Substitutions in a nanobody against a DUF4333 protein

The target is a DUF4333 domain-containing protein from Nocardioides: MRNHGLTLRLATSTGSVLLLGLLTACSATASSVEASELEKHVTDNVTAADGVDLAVECPEDLEAEVDATASCIVDDGEGQTGVRFTTTEVDGEEVSFETVPFLAPETLETALTGQLEEQGFDVSDLACAEELDGVKDETTECTATSQGEEGTIAVTVTEVDGLRVGFSWKVVA

The starting nanobody, numbered sequentially along its chain, is: QVQLVESGGGLVQAGGSLRLSCAASGFTDSPNLGAWYRQAPGKEREWVAAILSNSKLTKYADSVKGRFTISRDNAKNTVYLQMNSLKPEDTAVYYCYVYDERSYWGQGTQVTVSA

This is the structural model for those sequences.
């Protein structure tokens, strides 16, 4: 997914023109990019594998304020990937944003548990504290317990192709 | 480029001990998982024991618990299987297995336990 620099128009703008030079007024009357528009953006700009329908849910609007974020969840029937929108510029009625795919902690926990079990390790208390951004070489750590021994698992992004985030894992402690 | 070289197999009397070694080369870091499998004549290959790269997370098949110990030396990229209290039922070809992003198999080493 290559969404850098894409721009959406504000959905409703009563008073938005008056707020262009006064960011402090945005909180009272600020326009936003509606969640349905974020969903459309994901649907329009993501290529699914052949025969796969994507389910996209964006529970929140994206505020028209630099550094505001909103996250969507994209489900391809096999797994879930997050897409985080961040407002980068507000220019009159136009809101610019960029997107980053990410793996939520719950998604990582499920995937790692399954992979460890495939290798014969029943794990408990597998916990990943942070999202893993879909940026090559980005790393996070998770913890798990197997048969009373605790381990630390490093997870590293190895490939990003649109919303597909590939990763490797290694027990480091 | 990846090579797994097994050693330490042989003939031993029941009740005896053997130590198998699997030297792994071609990895940039210690492999994430090392394991041993075995296959007796006429039977399916079965998992025996596994160890993760922290050298602490291990697992054993029920048939070998208490008799076999898996260990590893990450400085040498070598995985070991200490086999004690051997029984004729342990007679098999023992295969080294390594997982690090993909699976790798050794050629196998014969262990024969005589009555």
């Amino acid at each position: 997914m290559r969404n850098h620099g894409l721009t959406l128009r504000l959905a409703t703008s009563t008073g938005s023109v008056l707020l262009l030079g006064l960011l402090t007024a945005c909180s009272a009357t600020a326009s936003s990019v509606e969640a349905s528009e974020l969903e459309k953006h994901v649907t329009d700009n993501v290529t699914a594998a052949d025969g796969v329908d994507l389910a996209v849910e964006c529970p929140e609007d994206l505020e028209a304020e630099v550094d505001a974020t909103a996250s969507c969840i994209v489900d391809d029937g096999e797994g879930q990937t997050g897409v985080r929108f961040t407002t980068t510029e507000v220019d009159g009625e136009e809101v610019s944003f960029e997107t980053v795919p990410f793996l939520a902690p719950e998604t990582l926990e499920t995937a790692l548990t399954g992979q460890l079990e495939e290798q014969g390790f029943d794990v408990s208390d597998l916990a990943c504290a942070e999202e893993l951004d879909g940026v090559k070489d980005e790393t996070t750590e998770c913890t798990a317990t197997s048969q009373g021994e605790e381990g630390t698992i490093a997870v590293t992004v190895t490939e990003v192709d649109g919303l597909r985030v590939g990763f490797s894992w290694k027990v480091v402690a | 480029q990846v090579q797994l070289v097994e050693s330490g197999g042989g003939l031993v009397q029941a009740g005896g001990s053997l130590r198998l070694s699997c030297a792994a080369s071609g990895f940039t870091d210690s492999p994430n998982l090392g394991a041993w499998y075995r296959q007796a004549p006429g039977k399916e290959r079965e998992w025996v024991a596994a160890i993760l790269s922290n050298s602490k997370l291990t697992k054993y098949a029920d048939s070998v618990k208490g008799r076999f110990t898996i260990s590893r030396d990450n400085a040498k990229n070598t995985v070991y299987l200490q086999m004690n209290s051997l029984k004729p039922e342990d007679t098999a070809v023992y295969y080294c297995y390594v997982y690090d992003e993909r699976s790798y198999w050794g050629q196998g080493t014969q262990v024969t336990v005589s009555a």

All structures and changes in binding described here are computed predictions, not measurements.

Round 1. Q: In the binder's CDR2, Ala50 touches target Phe121, and Leu52 touches Phe121 and Val171. What follows from changing Ala50 to Leu and Leu52 to Gln? A: The variant greatly underperforms the starting sequence in silico and is dropped. It cannot be placed reliably on the target. Crowding at position 50 or a polar amide against hydrophobic side chains could be responsible, but the pair cannot be separated.

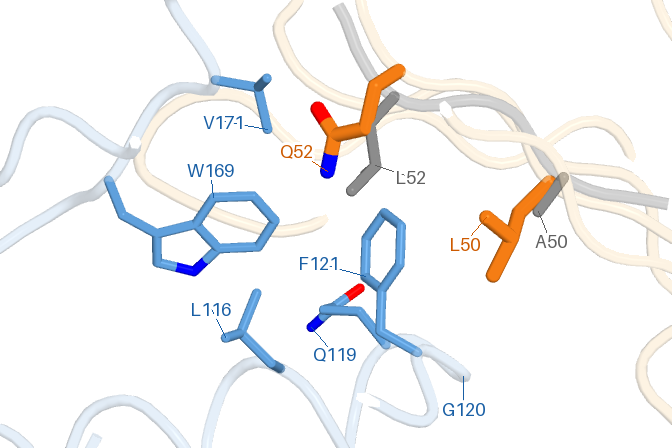
Ala50 to Leu and Leu52 to Gln near target Phe121 and Val171, with old side chains gray, new ones orange and target residues blue. Throughout, dashed lines are the polar contacts of just the one model drawn; the text follows the consensus of the predictions, so the two can differ.

Round 2. Q: Binder Thr58, in CDR2, only grazes target Phe121 and Gln147. What does Thr58 to Val do? A: Predicted binding is essentially unchanged, and the parent sequence stays. Valine, similar in shape, grazes the same residues, suggesting that the hydroxyl matters little.

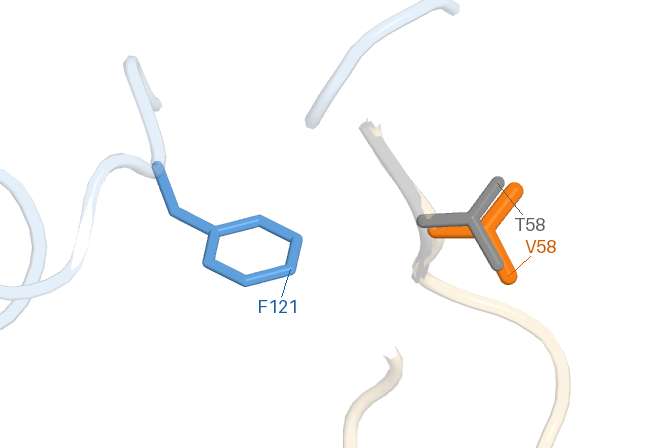
Thr58 to Val, with target Phe121.

Round 3. Q: Binder Lys56, also in CDR2, lies just within reach of target Glu149. How does Lys56 to Ala fare? A: It is predicted to be neutral and is not kept. Alanine makes no lasting contact, and gains elsewhere, such as binder Trp47 meeting target Gly120, may offset lost hydrogen bonds.

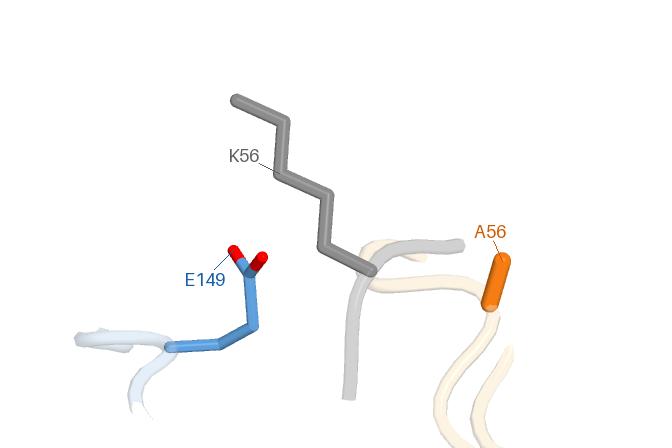
Lys56 to Ala, with target Glu149.

Round 4. Q: In CDR1, binder Asn32 hydrogen-bonds to the backbone of target Trp169 and Val171 and rests against Trp169 and Lys170. What about Asn32 to Val? A: This is a poorer predicted binder, so Asn32 stays. No dependable binding mode emerges, probably because valine's side chain cannot hydrogen-bond to the exposed backbone of this target strand.

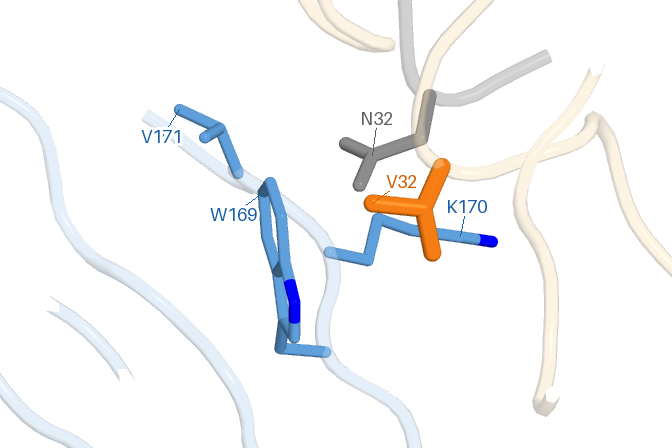
Asn32 to Val, with target Trp169, Lys170 and Val171.

Round 5. Q: Binder Lys59, in CDR2, hydrogen-bonds to the backbone of target Gly120, contacts Gly120 and Phe121, and forms a salt bridge with Asp122. What happens with Lys59 to Thr? A: Predicted binding is improved, and this becomes the parent sequence. Threonine keeps everything except the salt bridge. Elsewhere, binder Asp29 pairs with target Lys170, while some contacts with Gln119 and Phe121 lapse. A short, less flexible side chain may hold this loop at lower cost.

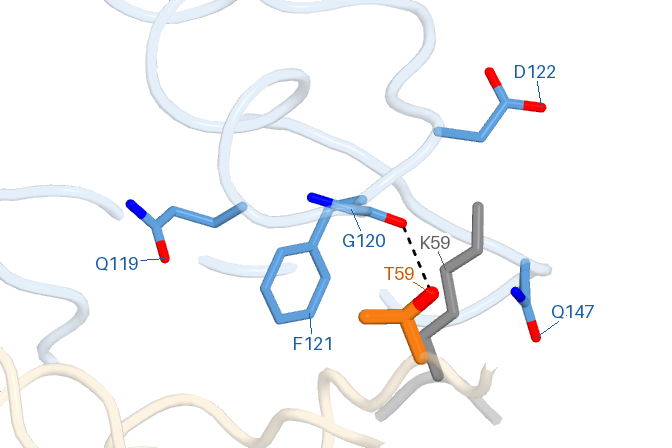
Lys59 to Thr, with target Gly120, Phe121 and Asp122.

Round 6. Q: Binder Asn32 still bonds to the backbone of target Trp169 and Val171, and Thr58 skims Phe121 and Gln147. What comes of Asn32 to Met with Thr58 to Leu? A: Predicted binding is sharply reduced, and both are discarded. The complex is too uncertain to read. Losing the amide is a plausible cause, given round 4, but Leu58 may contribute.

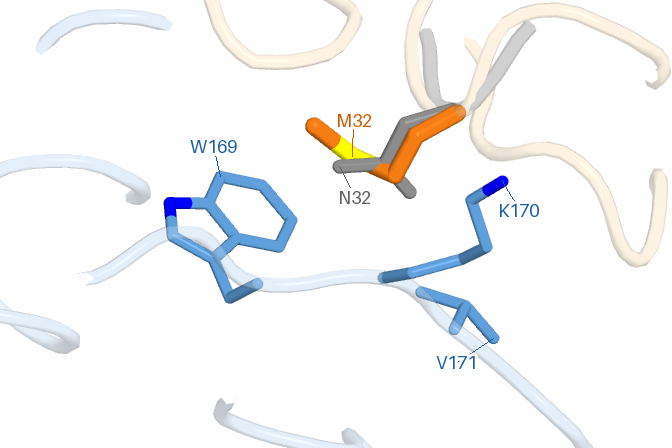
Asn32 to Met, with target Trp169, Lys170 and Val171.

Round 7. Q: Binder Lys56 still brushes target Glu149. What does Lys56 to Asp bring? A: It outperforms the parent sequence in silico and is carried forward. Aspartate has no persistent target contact, but framework Tyr37 gains a hydrogen bond to target Gln119, and Trp47 settles against that same residue. Binder Asp29 and Ser30 let go of Lys170. Alanine was neutral earlier, so removing lysine seems insufficient; the effect may be an indirect shift in how the binder sits.

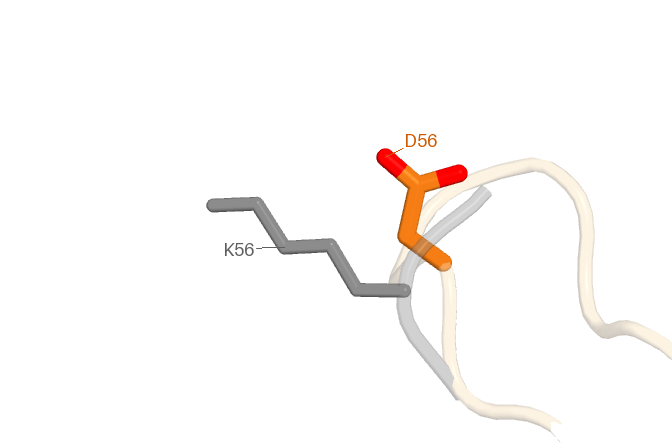
Lys56 to Asp, with the old binder laid onto the new pose and no target residue close enough to draw.

Round 8. Q: Binder Glu101, in CDR3, now only skims target Ser168. What is the effect of Glu101 to Arg? A: The charge reversal is predicted to be neutral and is not adopted. Arginine meets Ser168 just as lightly, so charge probably counts for little here.

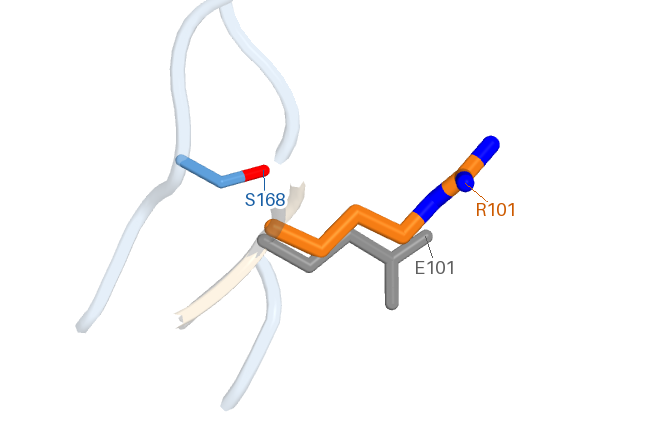
Glu101 to Arg, with target Ser168.

Round 9. Q: In CDR3, binder Tyr99 lies against target Ser168 and Trp169 and hydrogen-bonds to the Trp169 backbone. How does Tyr99 to Leu compare? A: It underperforms in silico, and tyrosine stays. Leucine still touches Trp169 but loses Ser168 and the hydrogen bond, although binder Ser30 regains its bond to Lys170. The site appears to suit a ring bearing a polar group.

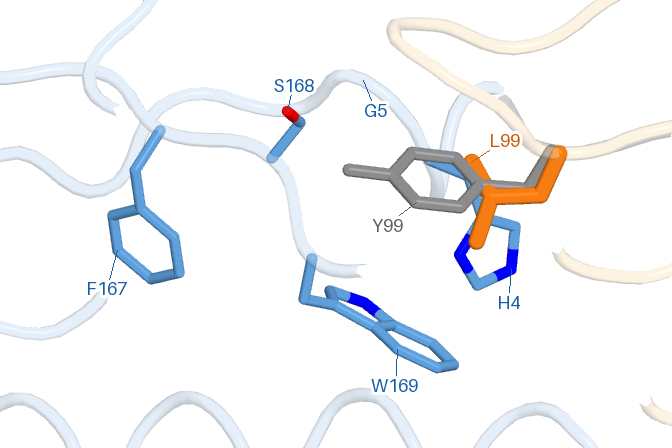
Tyr99 to Leu, with target Ser168 and Trp169.

Round 10. Q: Binder Leu33, in CDR1, sits against target Gln119 and Trp169. What results from Leu33 to Gly? A: The substitution is predicted to be strongly deleterious and is rejected. The model finds no trustworthy arrangement. Removing the side chain likely leaves a gap in the interface and may loosen the loop carrying Asn32.

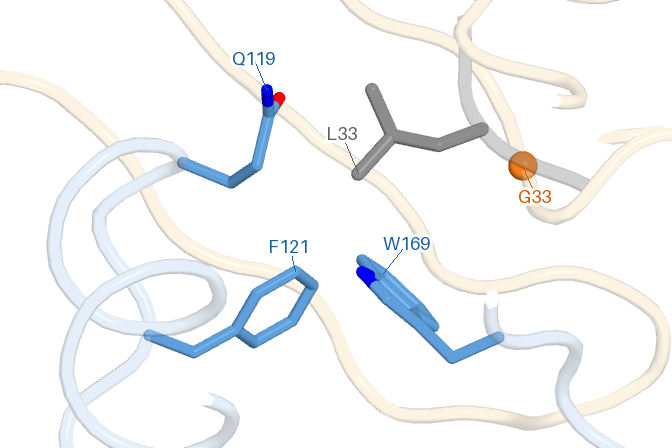
Leu33 to Gly, with target Gln119, Phe121 and Trp169.

Round 11. Q: In CDR2, binder Asn54 touches target Val171 and hydrogen-bonds to its backbone, while Ser55 grazes Glu149. What about Asn54 to Ile with Ser55 to Pro? A: The variant is a better predicted binder and becomes the parent sequence. Ile54 gives up the hydrogen bond but covers Val171 and Ala173, and Pro55 lightly meets Glu149 and Val171. Hydrophobic contact or a stiffer loop could explain the gain, though neither substitution is tested alone.

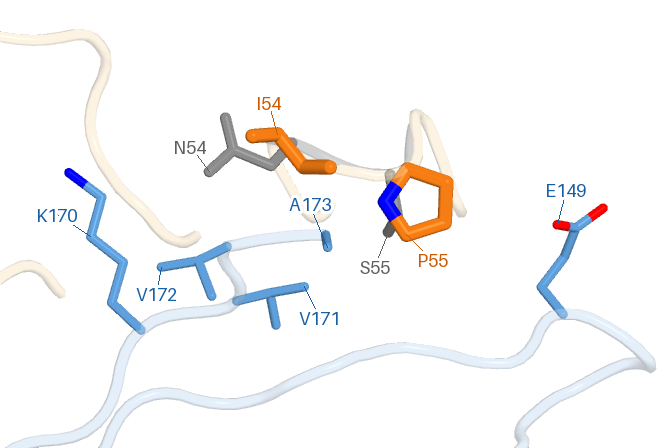
Asn54 to Ile and Ser55 to Pro, with target Glu149, Val171 and Ala173.

Round 12. Q: Binder Tyr97, in CDR3, now makes only marginal contact with target Gln119. What does Tyr97 to Asn do? A: Predicted binding is reduced, so Tyr97 remains. Asparagine's contact is equally faint and does not explain the result. Binder Ala50 loses Gln119 while Leu33 gains Phe121 and Trp169, hinting that the ring helps position nearby residues.

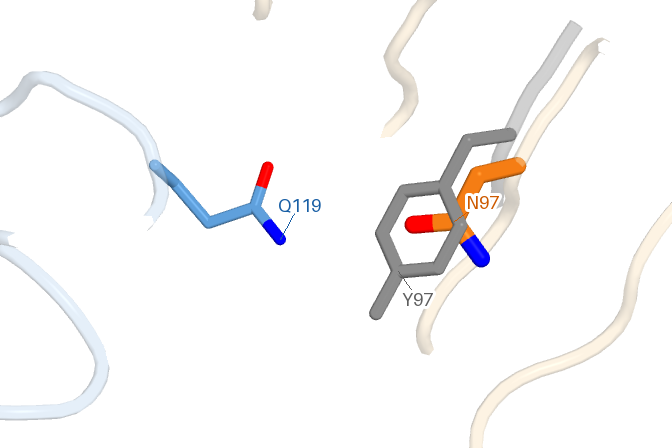
Tyr97 to Asn, with target Gln119.

Round 13. Q: Binder Leu52 nestles among target Phe121, Trp169 and Val171, and Ile54 covers Val171 and Ala173. How do Leu52 to Tyr and Ile54 to Leu fare together? A: The result is a far poorer predicted binder, and neither is kept. Its position on the target is unresolved. Tyrosine may be too bulky for this hydrophobic patch, but the change of branching at position 54 could also matter.

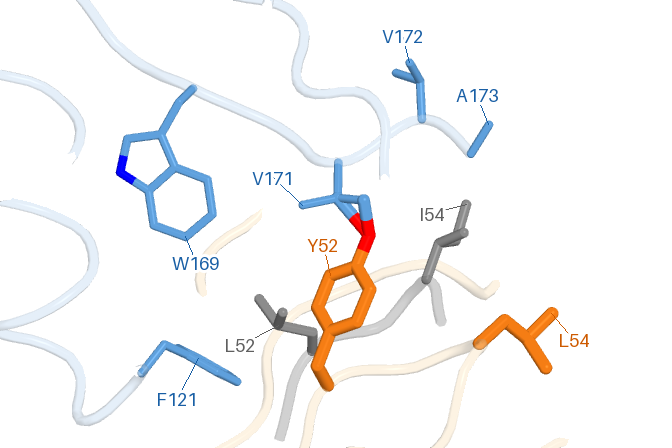
Leu52 to Tyr and Ile54 to Leu, with target Phe121, Trp169, Val171 and Ala173.

Round 14. Q: Binder Ser103, in CDR3, has no regular contact with the target. What follows from Ser103 to Asp? A: Predicted binding is about the same, and serine stays. Aspartate also remains clear of the target, presumably leaving its charge without a partner.

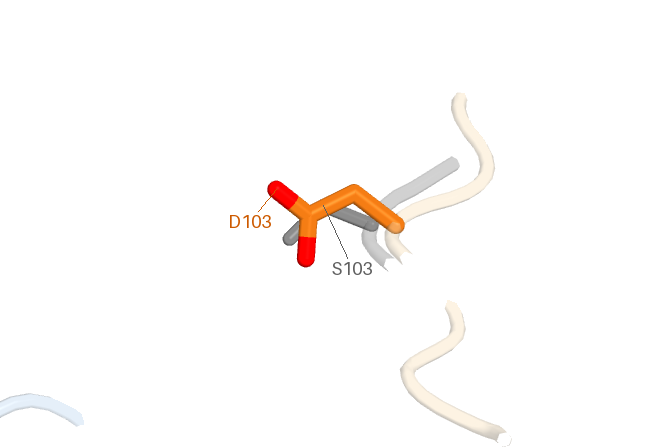
Ser103 to Asp, with no target residue close enough to draw.

Round 15. Q: Binder Asn32 retains its hydrogen bonds to the backbone of target Trp169 and Val171. What happens with Asn32 to Gly? A: It is predicted to be deleterious and is set aside. Glycine merely brushes Lys170, and binder Leu52 loses Trp169 and Val171. New contacts from binder Asp29 and Leu33 apparently cannot compensate. As with valine and methionine, the missing amide is the likely problem.

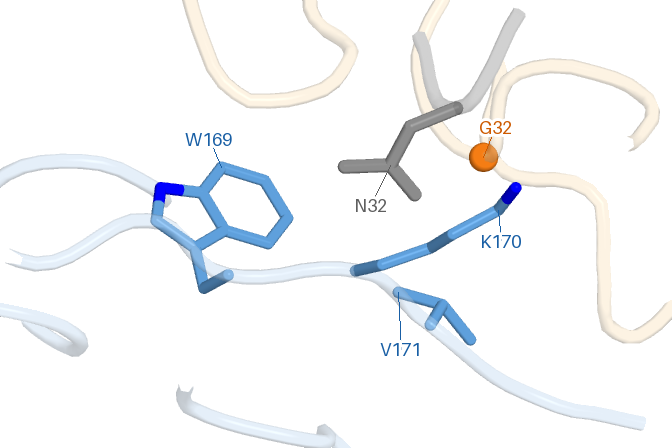
Asn32 to Gly, with target Trp169, Lys170 and Val171.

Round 16. Q: Binder Thr59 hydrogen-bonds to the backbone of target Gly120 and lies against Gly120 and Phe121. What does Thr59 to Lys do in this parent sequence? A: The reversion underperforms in silico, so threonine is retained. Lysine touches both residues but forms neither the hydrogen bond nor its former salt bridge with Asp122. As in round 5, the shorter side chain seems the better fit.

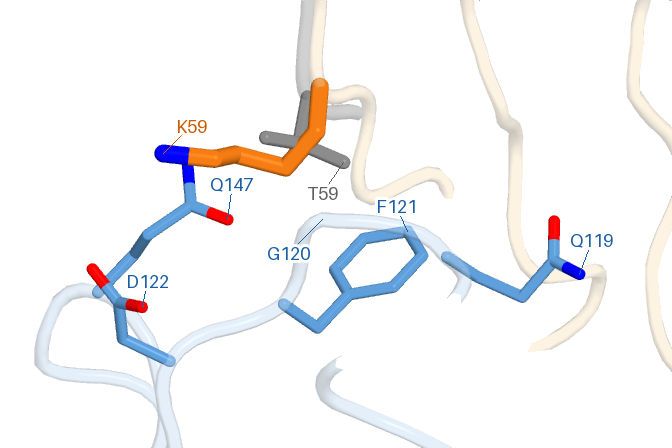
Thr59 to Lys, with target Gly120, Phe121 and Asp122.

The best design, from round 11, carries Asn54 to Ile, Ser55 to Pro, Lys56 to Asp and Lys59 to Thr. It is a far better predicted binder than the start, with a moderately confident modelled interface. Its sequence is: QVQLVESGGGLVQAGGSLRLSCAASGFTDSPNLGAWYRQAPGKEREWVAAILSIPDLTTYADSVKGRFTISRDNAKNTVYLQMNSLKPEDTAVYYCYVYDERSYWGQGTQVTVSA

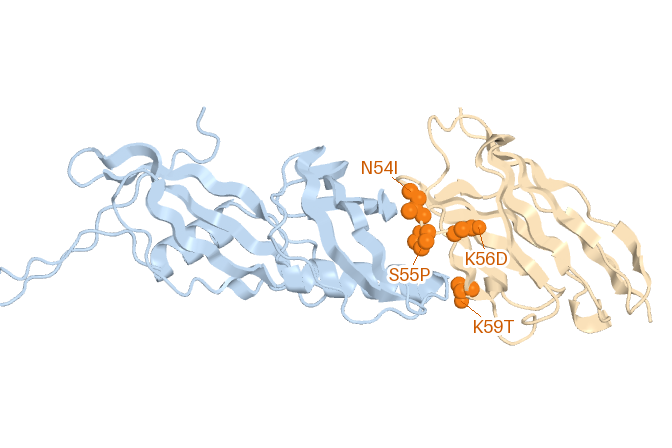
The final complex, with the target pale blue, the binder pale orange and side chains that differ from the start as orange spheres.

The predictions favor a binder that grips the target's Trp169 to Val171 strand and its Gln119 to Gly120 turn through hydrogen bonds, with hydrophobic contact between them. On the binder, that means an amide at 32 and tyrosine at 99 for the strand backbone, and threonine at 59 for Gly120. Leu33, Ala50 and Leu52 fill the space around target Gln119, Phe121 and Trp169, while Ile54, introduced alongside Pro55, covers Val171 and Ala173. Binder Tyr37, Trp47, Leu57 and Asp100, which pairs with target Lys170, add contacts but are never varied.

Asp56 and Tyr97 are favored despite little or no direct contact, while the single substitutions at 58, 101 and 103 make little difference. The predictions argue against replacing Asn32, shrinking Leu33, Tyr97 or Tyr99, or restoring Lys59. They also warn against a polar or bulky residue at 52, though that evidence comes only from paired substitutions.